# What Improves a Nanobody Against a CAP Domain-Containing Protein?

The target is a CAP domain-containing protein from Xanthocytophaga.

Target sequence, numbered from its first residue: MFVANKMCIYSYLISGFVLTSFFMVGCQKEEKDVEDMRSMLTLVNTIRTAGCQCGSDWIPPAQELTWNDTLSIAADNHATDMSKREYFDHISPEGTSPIQRAQQVGYSGLYIGENIARGYSSMQRVIDDWKASESHCKTMMDTLYTEMGAGRSETYWVQEFGSR

Starting nanobody, numbered the same way along its own chain: QVQLQESGGGLVQAGGSLRLSCAGSGRISSLYMIAWFRQAPGKEREFVSSIIWGDGDTVYRDSVKGRFTIARDNAANAVYLQMNSLKPEDTAVYYCAAADQDPRKTYWGQGTQVTVSS

Modelled complex:
Amino acid sequence: MFVANKMCIYSYLISGFVLTSFFMVGCQKEEKDVEDMRSMLTLVNTIRTAGCQCGSDWIPPAQELTWNDTLSIAADNHATDMSKREYFDHISPEGTSPIQRAQQVGYSGLYIGENIARGYSSMQRVIDDWKASESHCKTMMDTLYTEMGAGRSETYWVQEFGSR
Amino acid sequence: QVQLQESGGGLVQAGGSLRLSCAGSGRISSLYMIAWFRQAPGKEREFVSSIIWGDGDTVYRDSVKGRFTIARDNAANAVYLQMNSLKPEDTAVYYCAAADQDPRKTYWGQGTQVTVSS
């Protein structure tokens, strides 16, 4: 779930993240390189191939996803838009949905799943919290999807899942 | 089971117009979304335009926005793509597709060739 009333999670992550990130100072200037969004695919596929407890439901192992550059563009556009215009929603202020945004950049499938998060500076933390959230976990595990992309702007993160 | 059939393709000079039709064997108004895709030789299939049947909301790929118009016609059980100001880069096989919500399944037409000569 990605509702703005989850801002309390942000404060917990900041305190925990700050303590561990001091040792990583030497990697700070390579932040973009370290956060290659394709690493998100590896983390999601680790979860999919292992199976996942999504809330009260055990979801058995699912096939690995492949990376899709068009979905990644859609994800990056939405992350950037949310951070720049300071909103947090699957639906943009203009009323565009995840599928419409993917279509606008040329995605050739008609089914999209989307996970969004705000207030994270670590990819592993965002993945862990999505995994712990029933609805987000089920989106990552949905066997309809065959591919994904991801994007980040500041502390905003977006996953776009699709099937063609 | 829904079967889709495209028609209206052909050869046209650059700057010209064509109107594609997508007719369904079953009631396509019961489906969530109808879309047009195209595939040029050696390229991946790409989205062109879509319409949500219920509310009429439309989406266009940026490169065709302002030149192409998608419209639905309930009486004809069809969706149309009006293509104006055609360019050689619009040359492709155009496919109609329909998305259902339950089950989440896409139905594809067999395609119609559009060729835009310079």
């Amino acid at each position: 779930m990605f509702v703005a009333n989850k801002m309390c999670i942000y404060s917990y992550l900041i305190s925990g993240f700050v303590l561990t990130s001091f040792f990583m100072v030497g990697c700070q200037k390579e932040e973009k390189d370290v956060e290659d969004m394709r690493s998100m695919l590896t983390l999601v596929n680790t979860i999919r191939t292992a199976g996942c407890q999504c809330g009260s439901d055990w979801i058995p192992p699912a096939q690995e996803l492949t990376w899709n550059d068009t979905l990644s563009i859609a994800a990056d556009n939405h992350a950037t838009d949310m951070s720049k215009r300071e909103y947090f929603d699957h639906i943009s202020p203009e009323g565009t949905s995840p599928i419409q945004r993917a279509q606008q950049v040329g995605y050739s499938g008609l089914y999209i799943g989307e996970n969004i998060a705000r207030g994270y500076s670590s990819m592993q933390r965002v993945i862990d919290d999505w995994k712990a959230s029933e609805s987000h976990c089920k989106t990552m595990m949905d066997t309809l999807y065959t591919e994904m992309g991801a994007g980040r702007s500041e502390t905003y993160w977006v996953q776009e899942f699709g099937s063609r | 089971q829904v079967q889709l059939q495209e028609s209206g393709g052909g050869l046209v000079q650059a700057g010209g117009s064509l109107r594609l039709s997508c007719a369904g064997s079953g009631r396509i108004s019961s489906l969530y979304m109808i879309a047009w895709f195209r595939q040029a030789p050696g390229k991946e299939r790409e989205f062109v335009s879509s319409i949500i049947w219920g509310d009429g909301d439309t989406v266009y790929r940026d490169s065709v926005k302002g030149r192409f118009t998608i419209a639905r016609d309930n009486a004809a059980n069809a969706v149309y793509l009006q293509m104006n100001s055609l360019k050689p880069e619009d040359t492709a096989v155009y496919y109609c597709a329909a998305a259902d919500q339950d089950p989440r399944k896409t139905y594809w037409g067999q395609g119609t060739q559009v060729t835009v000569s310079s």

Every structure and every verdict on binding below is computed; none has been measured.

## CDR1 and CDR3

How should the L31N candidate be ranked against the running best, here the starting design, in binding the target? Binder residue L31 sits in CDR1, the first of the three binding loops, and has no steady contact with the target.

Result: Above it, by a plain margin in the predicted ranking, so L31N is carried forward. N31 has no steady target contact either, so the contacts do not explain the gain.

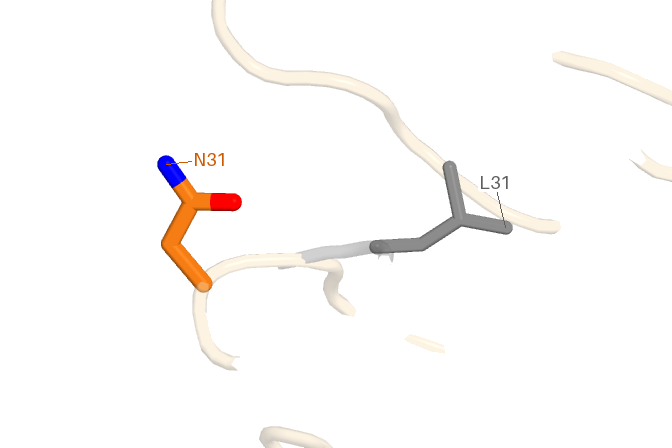
Close-up of L31N, with the old binder laid onto the new pose: old side chain gray, new one orange, and no target residue close enough to be drawn. Each close-up shows one of several predicted models, with close polar atoms joined by dashes; a bond that most other predictions lack is treated as absent in the text.

What happens to affinity for the target when A99L is introduced into the binder? A99 lies in CDR3, the third loop, where its small side chain packs against the target's L110 and Y111.

Result: Predicted affinity falls sharply, and the mutation is dropped. The model gives no trustworthy placement for L99, so its contacts cannot be read. A likely reason is size: leucine is much bulkier than alanine, and the space beside L110 and Y111 may be too tight for it.

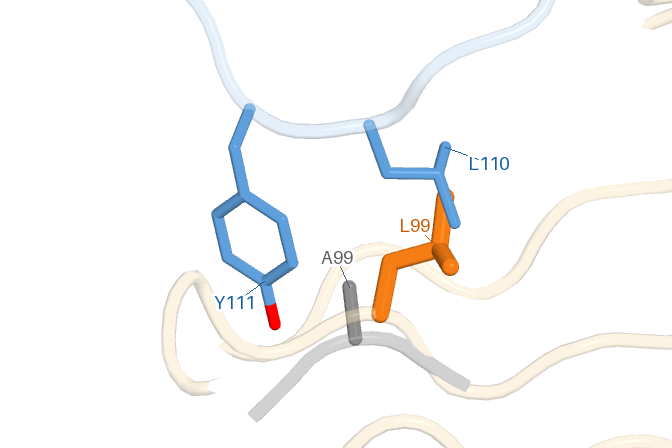
Close-up of A99L, with the variant laid onto the earlier design's pose, beside target residues L110 and Y111.

We are deciding which designs to keep, so should the D100N candidate bind the target worse than the running best? D100, next along CDR3, uses its backbone to hydrogen-bond the target's Y111.

Result: No, about the same is predicted, and the running best stays as it was. N100 keeps the backbone hydrogen bond. Binder residue T106 gains a hydrogen bond to Y111, while A99 loses its packing there. The side chain's negative charge seems to matter little, which fits a contact made by the backbone.

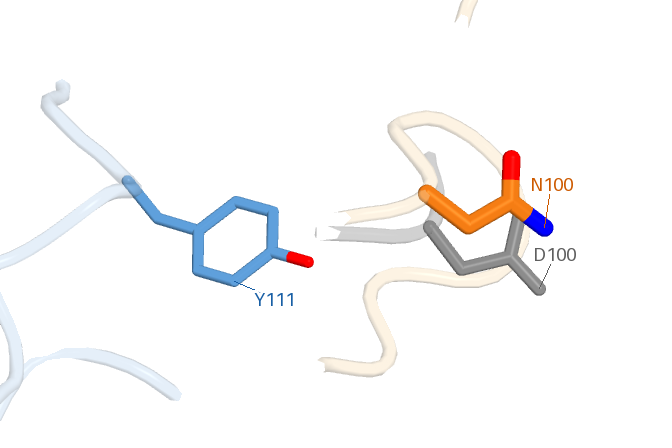
Close-up of D100N beside target residue Y111.

Would ordering A99L/K105A give a better binder than the one in hand? A99 packs on the target's L110 and Y111, and K105, also in CDR3, hydrogen-bonds Y111 through its backbone.

Result: No, a far worse binder is predicted, and the pair is rejected. Neither new residue is placed reliably. A99L already did this much harm alone, so the pair says little about K105A, whose own effect stays unknown.

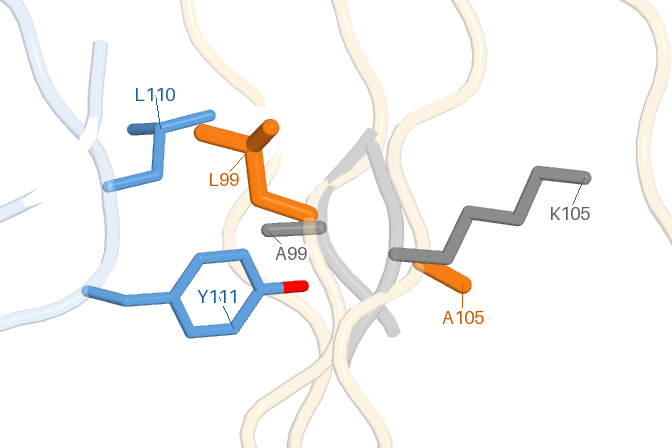
Close-up of A99L/K105A, with the variant laid onto the earlier design's pose, beside target residues L110 and Y111.

## CDR2 and CDR1

Is the D55S candidate a stronger binder than the running best? D55 is in CDR2, the second loop, and has no steady contact with the target.

Result: No, the two are predicted to be about equivalent, and D55S is not adopted. S55 also stays clear of the target. Nearby, binder residue D57 loses its hydrogen bond to the target's Q100, apparently at little cost.

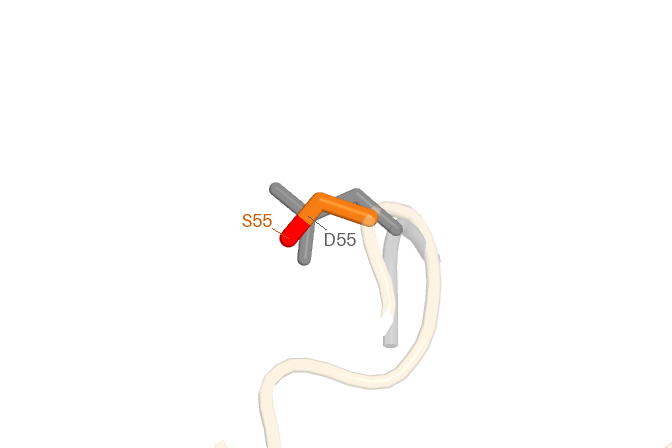
Close-up of D55S, with no target residue close enough to be drawn.

Is S29L likely to strengthen binding? S29 belongs to CDR1 and makes no steady contact with the target.

Result: No, it probably weakens it; the candidate ranks plainly worse and is set aside. L29 does not reach the target either, but binder residue M33 no longer packs against the target's Q103. That loss may contribute, though the contacts do not show how position 29 causes it.

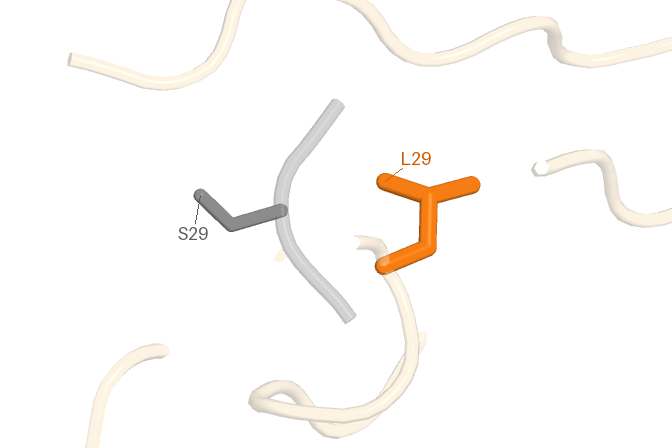
Close-up of S29L, with no target residue close enough to be drawn.

## CDR3, with CDR2 alongside

How should the D100L/T106L candidate be ranked against the running best in binding the target? D100 holds the target's Y111 through a backbone hydrogen bond, and T106, near the end of CDR3, makes only light contact with L110 and Y111.

Result: Far below it, by prediction, so neither mutation is kept. L100 retains the backbone bond and L106 still makes only slight contact. Binder residues R61 and Q101 pick up new contacts with the target, while A99 loses its packing on Y111. The contacts do not account for so large a drop, and the pair cannot show which mutation is responsible.

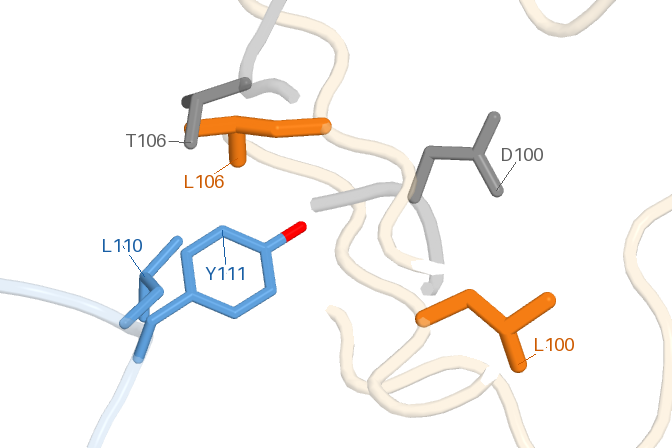
Close-up of D100L/T106L beside target residues L110 and Y111.

What happens to affinity for the target when A97Y is introduced into the binder? A97, at the start of CDR3, lightly touches the target's L110.

Result: Predicted affinity falls sharply, and A97 is retained. Y97 has no dependable position in the model. Tyrosine's large ring probably asks for more room than alanine leaves here.

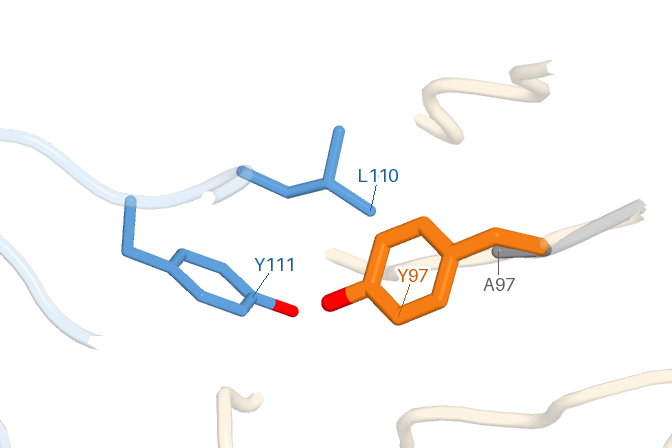
Close-up of A97Y, with the variant laid onto the earlier design's pose, beside target residues L110 and Y111.

Choosing again what to keep, should we expect the S50K candidate to bind the target worse than the running best? S50, in CDR2, hydrogen-bonds the target's Q103.

Result: Yes, far worse by prediction, and S50 remains. The modelled pose is too uncertain to give contacts for K50. Lysine is long and positively charged where serine is small and neutral, so poor fit is a plausible cause.

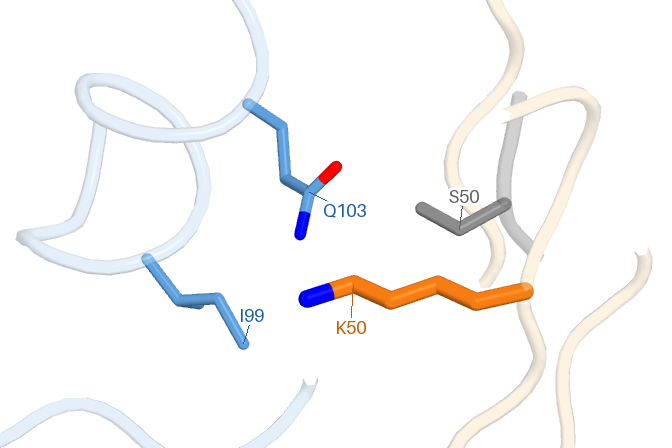
Close-up of S50K beside target residues I99 and Q103.

Would ordering R104N give a better binder than the current one? R104, in CDR3, forms a salt bridge with the target's D142 and packs on Y111 and L144.

Result: No, a far worse binder is predicted, and R104 stays. N104 manages only a faint contact with L144. Asparagine is shorter and uncharged, so it cannot replace the salt bridge, which probably explains much of the loss.

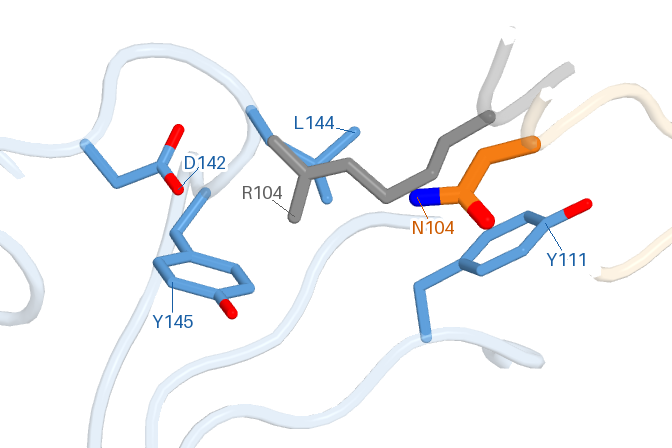
Close-up of R104N beside target residues Y111, D142, L144 and Y145.

Is the T106W candidate a stronger binder than the running best? T106 rests lightly against the target's L110 and Y111.

Result: No, it is predicted to be far weaker, and it goes no further. W106 cannot be placed with confidence. Tryptophan is aromatic and could suit a greasy surface, but its bulk is probably too much at this spot.

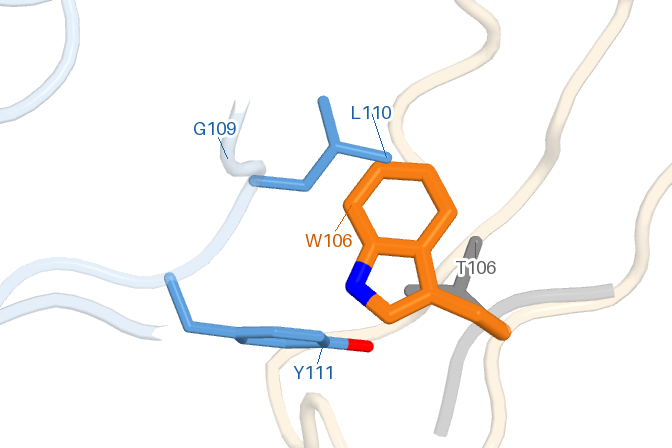
Close-up of T106W, with the variant laid onto the earlier design's pose, beside target residues G109, L110 and Y111.

## CDR2 against the target's glutamines, and CDR3

Is D57G likely to strengthen binding? D57, in CDR2, hydrogen-bonds the target's Q100.

Result: No, it is probably neutral, with a predicted rank about level, and D57 stays. G57 has no side chain to make that bond and only grazes Q100. Elsewhere in the binder, F47 packs on S108, V59 on Q104 and T106 on L110; these gains may offset the loss.

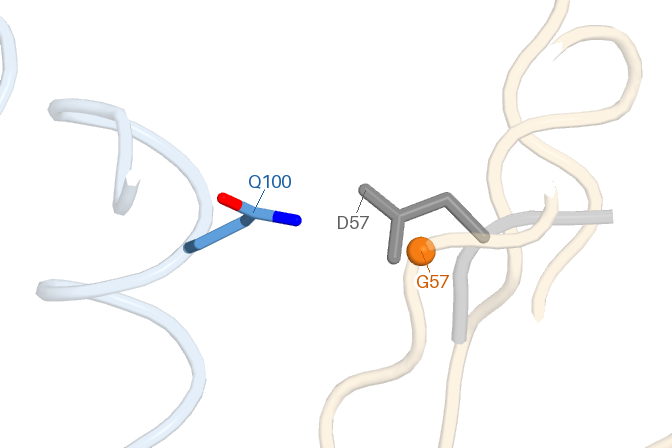
Close-up of D57G beside target residue Q100.

How should the V59N candidate be ranked against the running best in binding the target? V59, in CDR2, packs against the target's Q100 and Q103.

Result: Above it, plainly, in the predicted ranking, so V59N joins L31N in the running best. N59 still packs on Q100 and adds hydrogen bonds to the backbone of Q100 and to Q103 and Q104. Binder residue D62 also packs on Q104. A polar side chain probably suits this glutamine-rich patch better than valine, which cannot hydrogen-bond through its side chain.

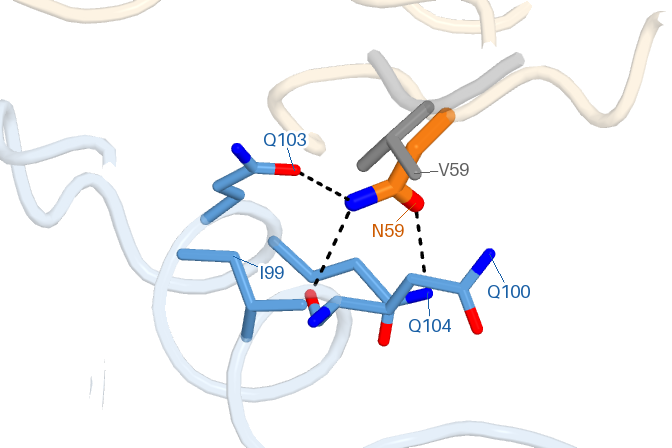
Close-up of V59N beside target residues I99, Q100, Q103 and Q104.

What happens to affinity for the target when A99L is introduced into the binder, now that N59 is present? A99 here packs on the target's L110.

Result: Predicted affinity again falls sharply, and A99 is kept. L99 still finds no reliable position. The new CDR2 contacts do not rescue it, which is consistent with a local problem of bulk.

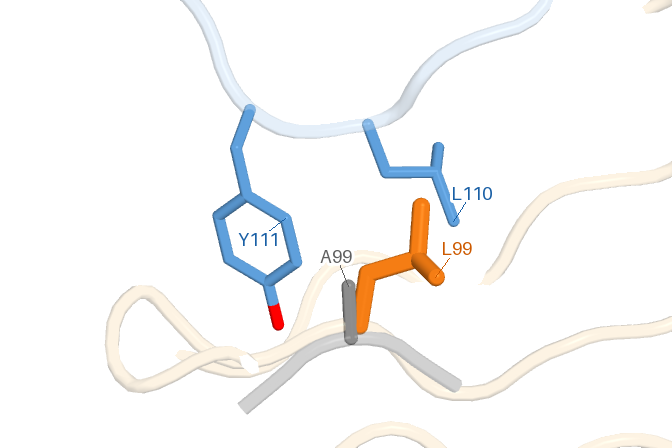
Close-up of A99L, with the variant laid onto the earlier design's pose, beside target residues L110 and Y111.

With one more design to keep or discard, should the N59Q candidate bind the target worse than the running best? N59 hydrogen-bonds the target's Q100 backbone, Q103 and Q104, and packs on Q100.

Result: Yes, plainly worse by prediction, so N59 stays. Q59 packs on Q100, Q103 and Q104 but loses the hydrogen bonds, while binder residue F47 gains packing on G106. Glutamine has the same polar group on a longer chain, so length probably matters here as well as polarity.

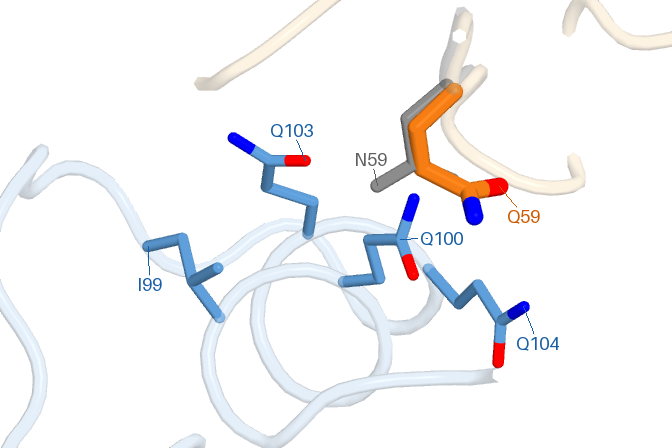
Close-up of N59Q beside target residues I99, Q100, Q103 and Q104.

## CDR1 with its neighbours in CDR2 and CDR3

Would ordering M33Q/N59V give a better binder than the running best? M33, in CDR1, packs on the target's I99 and Q103, and N59 makes its hydrogen bonds to Q100, Q103 and Q104.

Result: No, a far worse binder is predicted, and both mutations are rejected. Neither residue is placed confidently. Returning to valine gives up the side-chain hydrogen bonds of N59, but the pair does not separate that loss from any effect of M33Q.

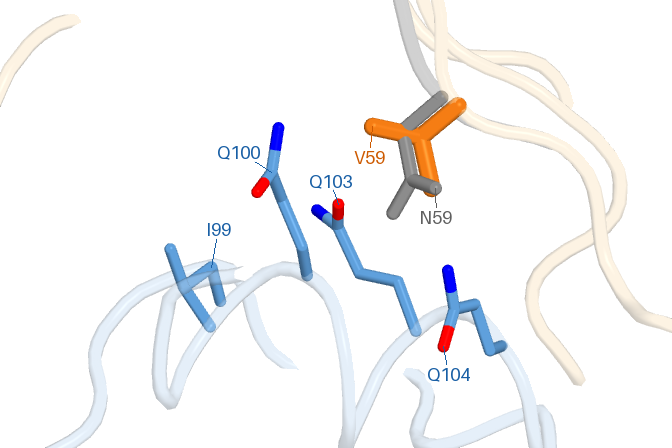
Close-up of N59V beside target residues I99, Q100, Q103 and Q104.

Is the M33Q/T106I candidate a stronger binder than the running best? M33 packs on the target's I99 and Q103, while T106 only brushes L110 and Y111.

Result: Yes, it is predicted to be plainly stronger, and both mutations are carried forward. Q33 hydrogen-bonds Q103 and the backbone of L110, and packs on L110. I106 packs on L110 and Y111. Binder residue F47 gains packing and a backbone hydrogen bond to S108, though S50 loses its bond to Q103. Polar contact at 33 and greasy contact at 106 may both help, but their shares cannot be separated.

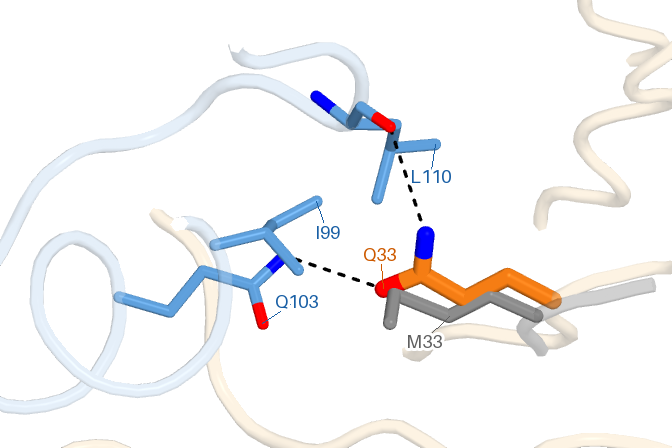
Close-up of M33Q beside target residues I99, Q103 and L110.

The best design overall therefore carries L31N/M33Q/V59N/T106I, and is predicted to rank far above the starting nanobody.

Final sequence: QVQLQESGGGLVQAGGSLRLSCAGSGRISSNYQIAWFRQAPGKEREFVSSIIWGDGDTNYRDSVKGRFTIARDNAANAVYLQMNSLKPEDTAVYYCAAADQDPRKIYWGQGTQVTVSS

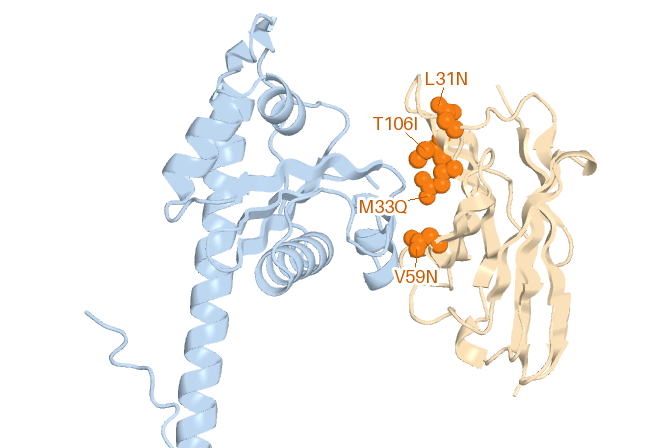
The whole final complex, with the target pale blue, the binder pale orange, and the side chains that differ from the start shown as orange spheres.

## What this target wants from a binder

The predictions favor a polar side chain of the right length facing the target's Q100, Q103 and Q104. At binder position 59, asparagine outranks both valine and glutamine. Glutamine at 33 also makes polar contacts, but it did well only alongside T106I and failed alongside N59V, so its own value is unsettled.

Around the target's L110 and Y111, the predictions favor small residues at binder positions 97 and 99: tyrosine at 97 and leucine at 99 both rank far worse. Position 106 may welcome a modest greasy side chain such as isoleucine, though that was tried only with M33Q. Tryptophan there does badly, and leucine failed in a pair with D100L.

R104 is worth keeping for its positive charge opposite the target's D142. At position 50, small serine is favored over lysine, even though its hydrogen bond to Q103 is absent from the final design. D100 and K105 hold Y111 through their backbones; D100N is tolerated, while K105 was never tested alone. Framework residues F37 and F47 also pack on the target, but were never varied.

Some positions teach caution. Changes at 55 and 57 make little predicted difference, so the D57 bond to Q100 looks dispensable. Positions 29 and 31 shift the ranking without touching the target: leucine is disfavored at 29, and asparagine is preferred to leucine at 31, for reasons the contacts leave open.